Client: The target is a YlxR domain-containing protein from the Terrabacteria group: MEAPTIAQGVRPRRQPQRTCIACRAEQGKRELIRLVRTPEGRVRVDPSGKANGRGAYVHPNRECWEKALRGGTIKNALKITPAVDDIEALRAFGLALPAKEGDSV

The starting antibody Fv, numbered sequentially along each chain, is: VH: QVQLVQSGAEVKKPGASVKVSCKASGYTFTTDFIHWVRQAPGQRLEWMGWIIPISGNTRYSQKFQDRVTITRDTSTTTAYMELSSLRSEDTAVYYCALFSFYNKKGGLDIWGQGTMVTVSS VL: DIVMTQSPDSLAVSLGERATINCKSSQSLLFSNYNKNYLAWYQQKPGQPPNLLIYWASTRASGVPDRFSGSGSGTDFTLTISSLQAEDVAVYYCHQYYYFSYTFGGGTKVEIK

Here is the predicted structure of the unmutated complex.
Amino acid sequence: MEAPTIAQGVRPRRQPQRTCIACRAEQGKRELIRLVRTPEGRVRVDPSGKANGRGAYVHPNRECWEKALRGGTIKNALKITPAVDDIEALRAFGLALPAKEGDSV
Amino acid sequence: QVQLVQSGAEVKKPGASVKVSCKASGYTFTTDFIHWVRQAPGQRLEWMGWIIPISGNTRYSQKFQDRVTITRDTSTTTAYMELSSLRSEDTAVYYCALFSFYNKKGGLDIWGQGTMVTVSS
Amino acid sequence: DIVMTQSPDSLAVSLGERATINCKSSQSLLFSNYNKNYLAWYQQKPGQPPNLLIYWASTRASGVPDRFSGSGSGTDFTLTISSLQAEDVAVYYCHQYYYFSYTFGGGTKVEIK
């Protein structure tokens, strides 16, 4: 039973990055959840991280999800006005996320 | 519907490690939080940690963080919890549980059947 | 961590009578932006995993009988079984999911008097 080898992924100062559409100026970016605009024009959480379509990224905490759902943040990032049912599904997802406790991993 | 099916009971000696599996079925295993919770005989439920399957991101209880590793394999829809340096007080039933968000629910609404781990000399 | 304190540790209630279980958190579980309390209740029968009864402090999970209700807000919460049935003999746990470091109450064993 070997401990996992963690090369650059654990709290590095420099890593390939995606920017959270909610907090944009965040330092030391963490793993993000991808939202995708599907070819059918729907907006959903992308479980694989690889679904076809334009992507946008949000930190997995309530505060960033609330901010992402406000105003035109998703519309600007994904270039589509999300369907009402899609917004409601995203809001329900965000409800389940933990509050930000400071340094998220 | 959604089910979590765990690996079978284990008997271990002190100092060994155990790796419990938790296979999800009935939906895409990616965006919920998979939690691990244990319960020693006659004791309260004790949260050990969680994983976000889509990212692999984990959090561990401070009590267990030096000994627990939670992983997943999205291709087999399976989560794993490994506890190392076992002691007799680690004898417990280990549960995986799902935090399902698609139905606007809170709490841990889907639980595995539990895996008894017995640590004895 | 948020400390969850349940009372009583056990209680005995006659069939058809009311059972009341209290849970107190060391910090508020109310997220005012959603007006939601991040508090759940579980029932656990011998040899079984916990079963979710109540979430968001007062919302009954699907399939849970109407005799189970949750109330309270902030730091003080109550689970009520309005008319105890034989099948309600179990241990009941409260659970906070406000922060990622989930914590559970110590449990309340409910028995038939």

Consultant: None of these binders has been made or assayed, so every structure and outcome is a prediction.

Client: With H: and L: marking the antibody chains and target residues unprefixed, what does H:Phe33Val + H:Ile52Phe + H:Arg59His + L:Tyr34Ile do?

Consultant: It is predicted to weaken binding. In the parent, H:Phe33 rests on Leu97, H:Ile52 on Pro60, and L:Tyr34 on Arg62, Glu66 and Leu95, while H:Arg59 grazes Ser104. The variant cannot be placed reliably, so no single mutation can be blamed.

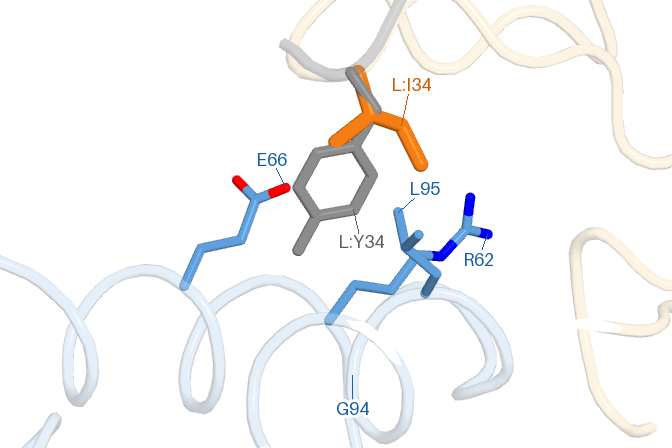
L:Tyr34Ile near Arg62, Glu66 and Leu95, with the old side chain gray, the new orange and target residues blue. The close-ups each come from a single predicted structure, whose polar contacts are dashed; a bond that most other predictions lack is treated as absent in the text.

Client: And H:Asn57Asp + H:Thr58Ile + H:Phe99Trp + L:Tyr34Phe?

Consultant: Predicted affinity decreases, again without a dependable pose. H:Asp57 would put a negative charge near Glu31, and H:Trp99 might crowd Ala96, but both are guesses. The starting design remains the parent.

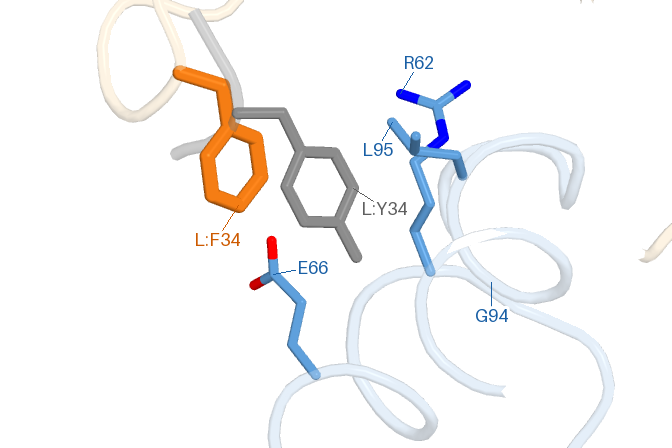
L:Tyr34Phe overlaid on the parent's pose, near Arg62, Glu66 and Leu95.

Client: What about H:Asn57Leu alone?

Consultant: Predicted binding is essentially unchanged. This CDR-H2 asparagine only skims Glu31, whereas leucine reaches the nonpolar Ile33 and Pro60. However, the pose shifts and L:Asn33 loses its hydrogen bond to Glu66, so gains and losses may cancel. The parent stays.

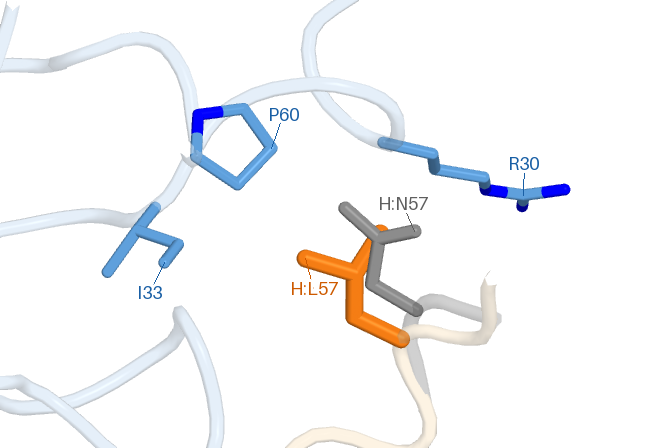
H:Asn57Leu near Arg30, Ile33 and Pro60, with the parent overlaid on the new pose.

Client: How does H:Ile54His + H:Phe99Gln + L:Phe31Tyr + L:Tyr34Phe fare?

Consultant: It is predicted to strengthen binding greatly and becomes the parent. In CDR-L1, L:Tyr31 keeps the ring against Arg62 and Glu66 and adds a hydrogen bond to Glu66, while L:Phe34 preserves the old packing. H:His54 still meets Pro47, and H:Gln99 only brushes Ala96. The new bond plausibly helps, but this round cannot apportion credit.

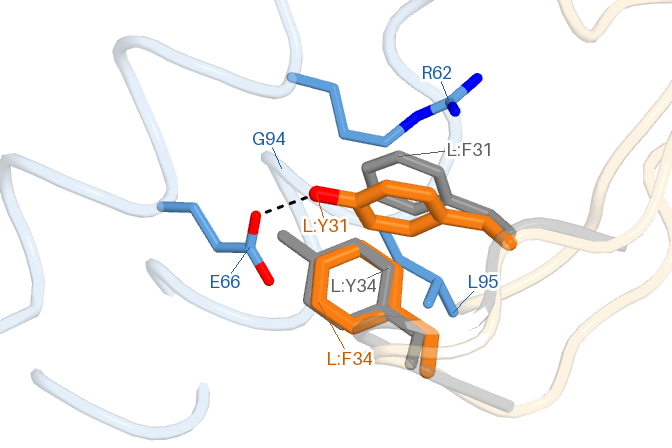
L:Tyr34Phe and L:Phe31Tyr beside Arg62, Glu66 and Leu95.

Client: What happens with H:Lys104Leu, in CDR-H3?

Consultant: The predicted effect is negative. Either side chain lies against Ala92, but nearby H:Tyr102 loses Val45 and Ala89, and H:Trp50 loses Pro98. Branched leucine may unsettle the loop, so lysine stays.

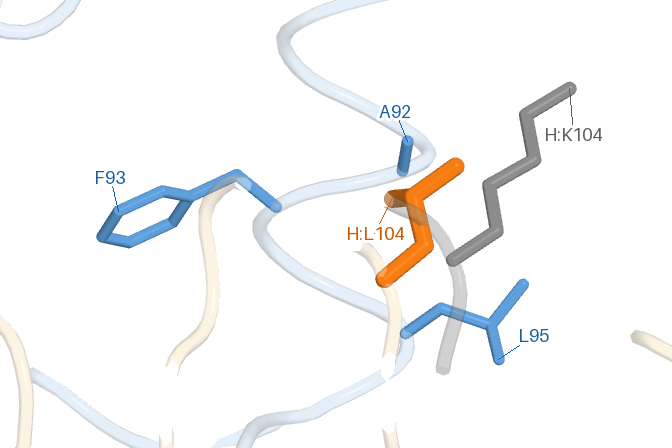
H:Lys104Leu beside Ala92, Phe93 and Leu95.

Client: And L:Tyr99Phe, in CDR-L3?

Consultant: It is predicted to destabilize the complex severely. The tyrosine touches Ala99 and Asp103 and hydrogen-bonds to the Asp103 backbone. Phenylalanine lacks the hydroxyl, which may be why no convincing pose emerges. The parent is retained.

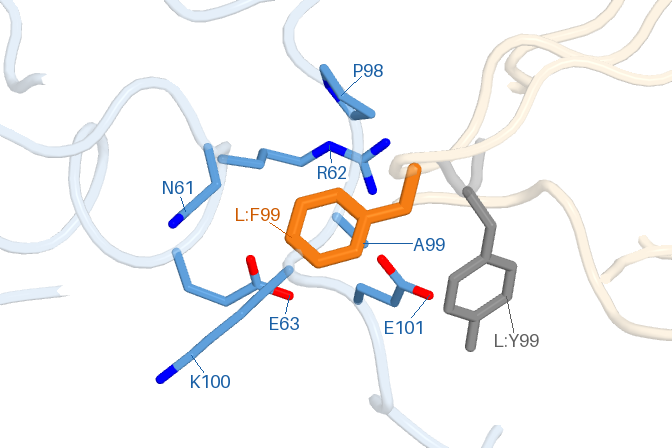
L:Tyr99Phe overlaid on the parent's pose, near Pro98, Ala99, Lys100 and Glu101.

Client: What about its neighbor, L:Phe100Ala?

Consultant: Predicted affinity increases, making this the new parent. The ring makes only glancing contact with Pro98, Ala99 and Glu101, whereas alanine settles against Pro98. Removing bulk probably lets the two loops fit more closely.

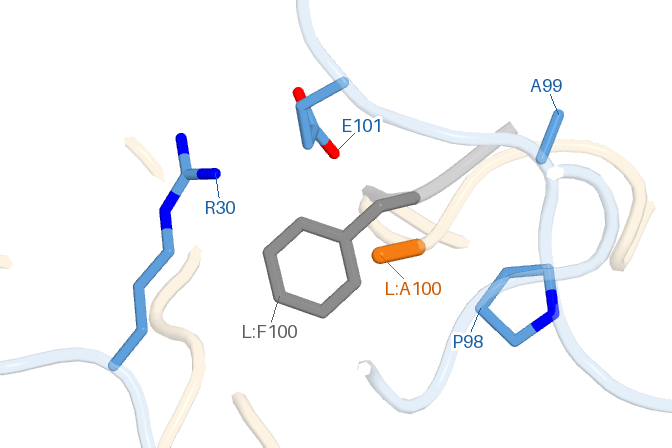
L:Phe100Ala beside Pro98, Ala99 and Glu101.

Client: How does H:Asn57Leu behave in this parent?

Consultant: The predicted effect is about neutral. Leucine keeps the asparagine's contact with Glu31 and adds Pro60, but H:Arg59 loses touch with Glu101. That looks like an even trade, and asparagine stays.

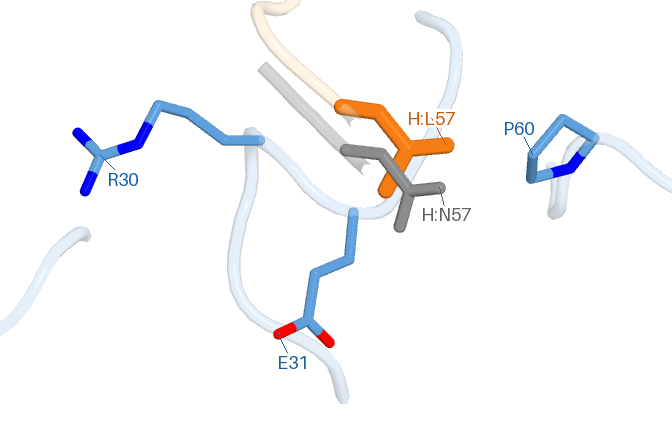
H:Asn57Leu near Arg30, Glu31 and Pro60.

Client: What does L:Tyr38Thr do?

Consultant: It is predicted to impair binding sharply, with no trustworthy pose. This CDR-L1 tyrosine lies against Arg62 and Ala96 and hydrogen-bonds to the Leu95 backbone. Threonine also has a hydroxyl, but is probably too short to deliver it there. Tyrosine stays.

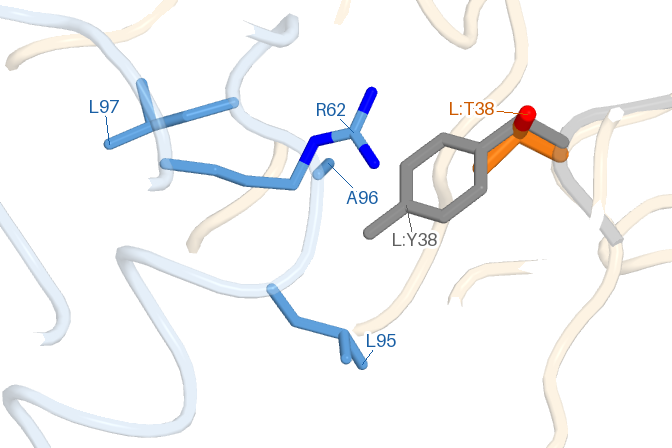
L:Tyr38Thr overlaid on the parent's pose, near Arg62, Leu95 and Ala96.

Client: And reverting one position, with L:Tyr31Phe?

Consultant: That is predicted to weaken binding, so it is dropped. Phenylalanine still meets Arg62 but loses both the packing and the hydrogen bond with Glu66. This isolates one of the fourth round's mutations and suggests that a hydroxyl donating to that carboxylate contributes.

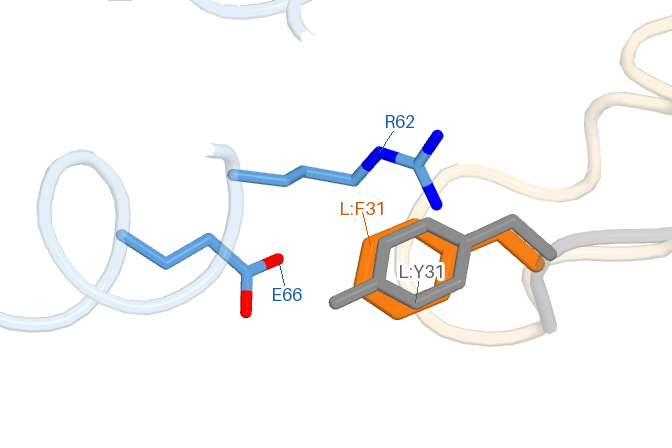
L:Tyr31Phe beside Arg62 and Glu66.

Client: What about H:Trp50Tyr + H:Phe101Leu + L:Lys36Arg + L:Tyr98Phe?

Consultant: Predicted affinity falls, and the parent stands. H:Leu101 keeps Phe93 but gives up Ala96 and Leu97. H:Tyr50 gains Pro98, L:Arg36 still meets Leu95, and L:Phe98 retains its backbone bonds to Arg62 and Ala99. Reduced packing at H:101 is a plausible cause, though the pose also shifts and no mutation is isolated.

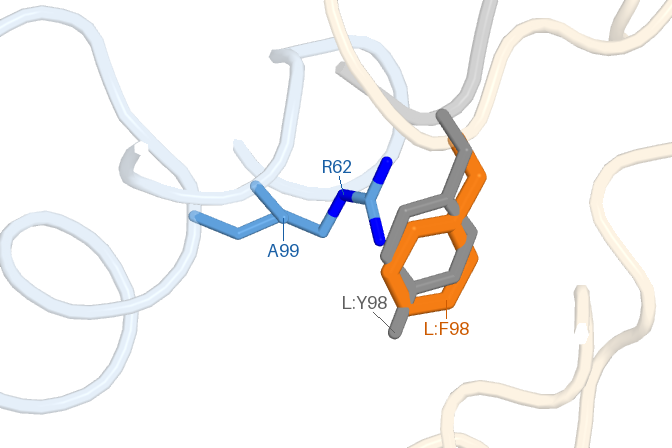
L:Tyr98Phe beside Arg62 and Ala99.

Client: And H:Phe101Tyr + H:Lys104Leu + L:Tyr31Gly + L:Phe34Leu?

Consultant: The predicted effect is strongly negative, and the set is discarded. It removes the CDR-L1 rings that cover Arg62 and Glu66, repeats the unfavorable H:Lys104Leu, and brings a hydroxyl toward nonpolar Phe93, Ala96 and Leu97. With the pose unresolved, their shares are unknown.

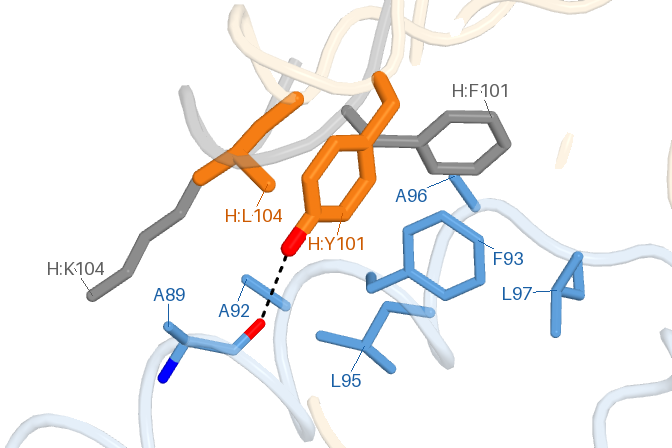
H:Phe101Tyr and H:Lys104Leu near Ala92, Phe93, Leu95, Ala96 and Leu97.

Client: How does H:Tyr102Leu do?

Consultant: It is predicted to destabilize the complex. This CDR-H3 tyrosine spans Val45, Ala89 and Phe93, while leucine scarcely reaches Phe93, and H:Lys104 also loses Leu95. The patch seems to need a broad side chain, so tyrosine remains.

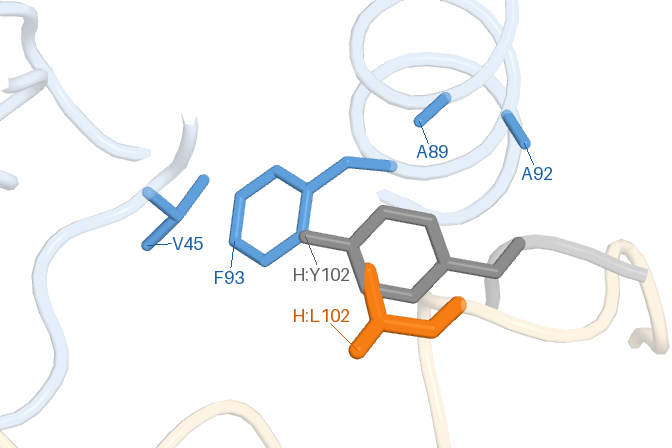
H:Tyr102Leu near Val45, Ala89 and Phe93.

Client: What follows from L:Tyr98Arg?

Consultant: Predicted affinity decreases steeply, and the model finds no reliable placement. The tyrosine rests on Ala99, and its backbone hydrogen-bonds to Arg62 and Ala99. Phenylalanine preserved those bonds, so the ring may position the backbone, and arginine could also repel Arg62. The parent is unchanged.

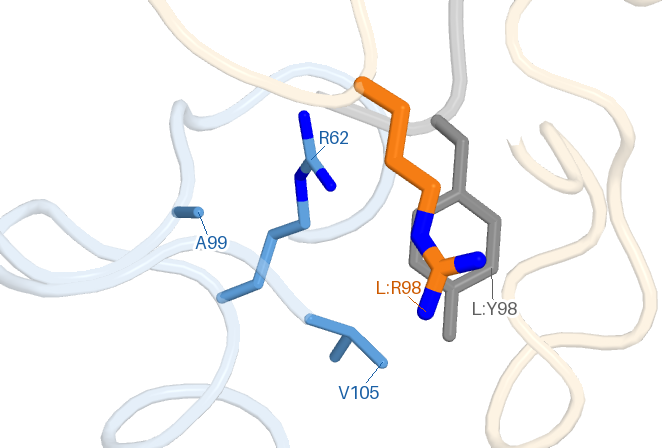
L:Tyr98Arg near Arg62, Ala99 and Val105.

Client: What about L:Tyr38Trp?

Consultant: It is predicted to weaken binding greatly, leaving the pose uncertain. Tryptophan is aromatic, but bulkier and without the hydroxyl that reaches the Leu95 backbone. Taken with threonine, this suggests the site needs tyrosine's particular length and shape, so we keep it.

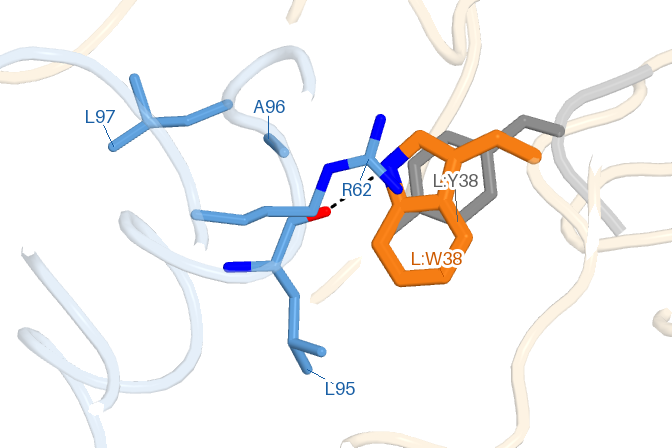
L:Tyr38Trp near Arg62, Leu95 and Ala96.

Client: And L:Ser101Asp, in CDR-L3?

Consultant: The predicted effect is heavily negative, so serine stays. It makes only faint contact with Glu101, and the variant has no credible pose. Lost contacts explain little here, but repulsion between neighboring carboxylates is a reasonable inference.

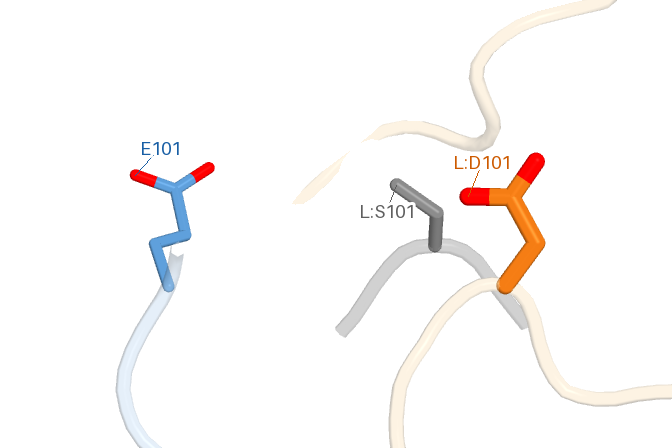
L:Ser101Asp beside Glu101.

Client: What does H:Phe101Met do?

Consultant: It is predicted to improve binding and becomes the parent. Methionine keeps the packing on Phe93, Ala96 and Leu97, and its backbone now hydrogen-bonds to that of Phe93. H:Thr30 also gains a bond to the Pro47 backbone, though a few contacts elsewhere lapse. A flexible, unbranched chain may let CDR-H3 sit closer while retaining the reach leucine lacked.

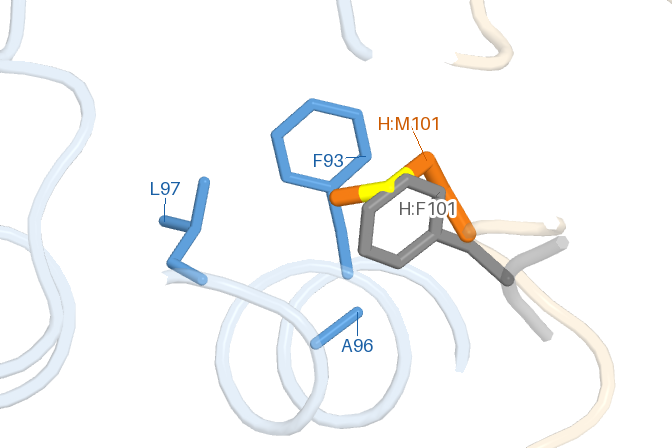
H:Phe101Met beside Phe93, Ala96 and Leu97, with the parent overlaid on the new pose.

Client: Which design is best overall?

Consultant: The one carrying H:Ile54His + H:Phe99Gln + H:Phe101Met + L:Phe31Tyr + L:Tyr34Phe + L:Phe100Ala, which has a confidently modelled interface and is predicted to bind far more strongly than the start: VH: QVQLVQSGAEVKKPGASVKVSCKASGYTFTTDFIHWVRQAPGQRLEWMGWIIPHSGNTRYSQKFQDRVTITRDTSTTTAYMELSSLRSEDTAVYYCALQSMYNKKGGLDIWGQGTMVTVSS VL: DIVMTQSPDSLAVSLGERATINCKSSQSLLYSNFNKNYLAWYQQKPGQPPNLLIYWASTRASGVPDRFSGSGSGTDFTLTISSLQAEDVAVYYCHQYYYASYTFGGGTKVEIK

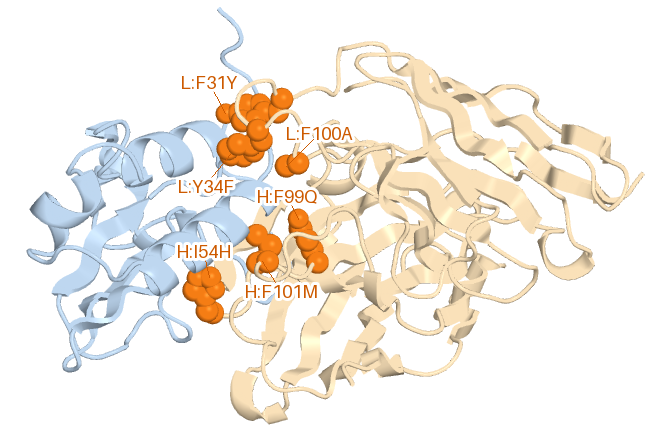
The final complex, with the target pale blue, the binder pale orange and mutated side chains as orange spheres.

Client: So what does this target want from a binder?

Consultant: The predictions favor broad nonpolar cover from Ala89 to Leu97: flexible methionine at H:101, a wide ring at H:102, and lysine over leucine at H:104. Around Arg62, Glu66 and Leu95 they favor CDR-L1 aromatics, especially L:Tyr31 and L:Tyr38, whose hydroxyls find Glu66 and the Leu95 backbone. From Pro98 onward, they favor a ring at L:98, tyrosine at L:99, and small residues at L:100 and L:101.

They disfavor stripping hydroxyls from hydrogen-bonding tyrosines, resizing L:Tyr38, and placing like charges near Arg62 or Glu101. Extra hydrophobicity alone, as at H:57, brings no predicted gain.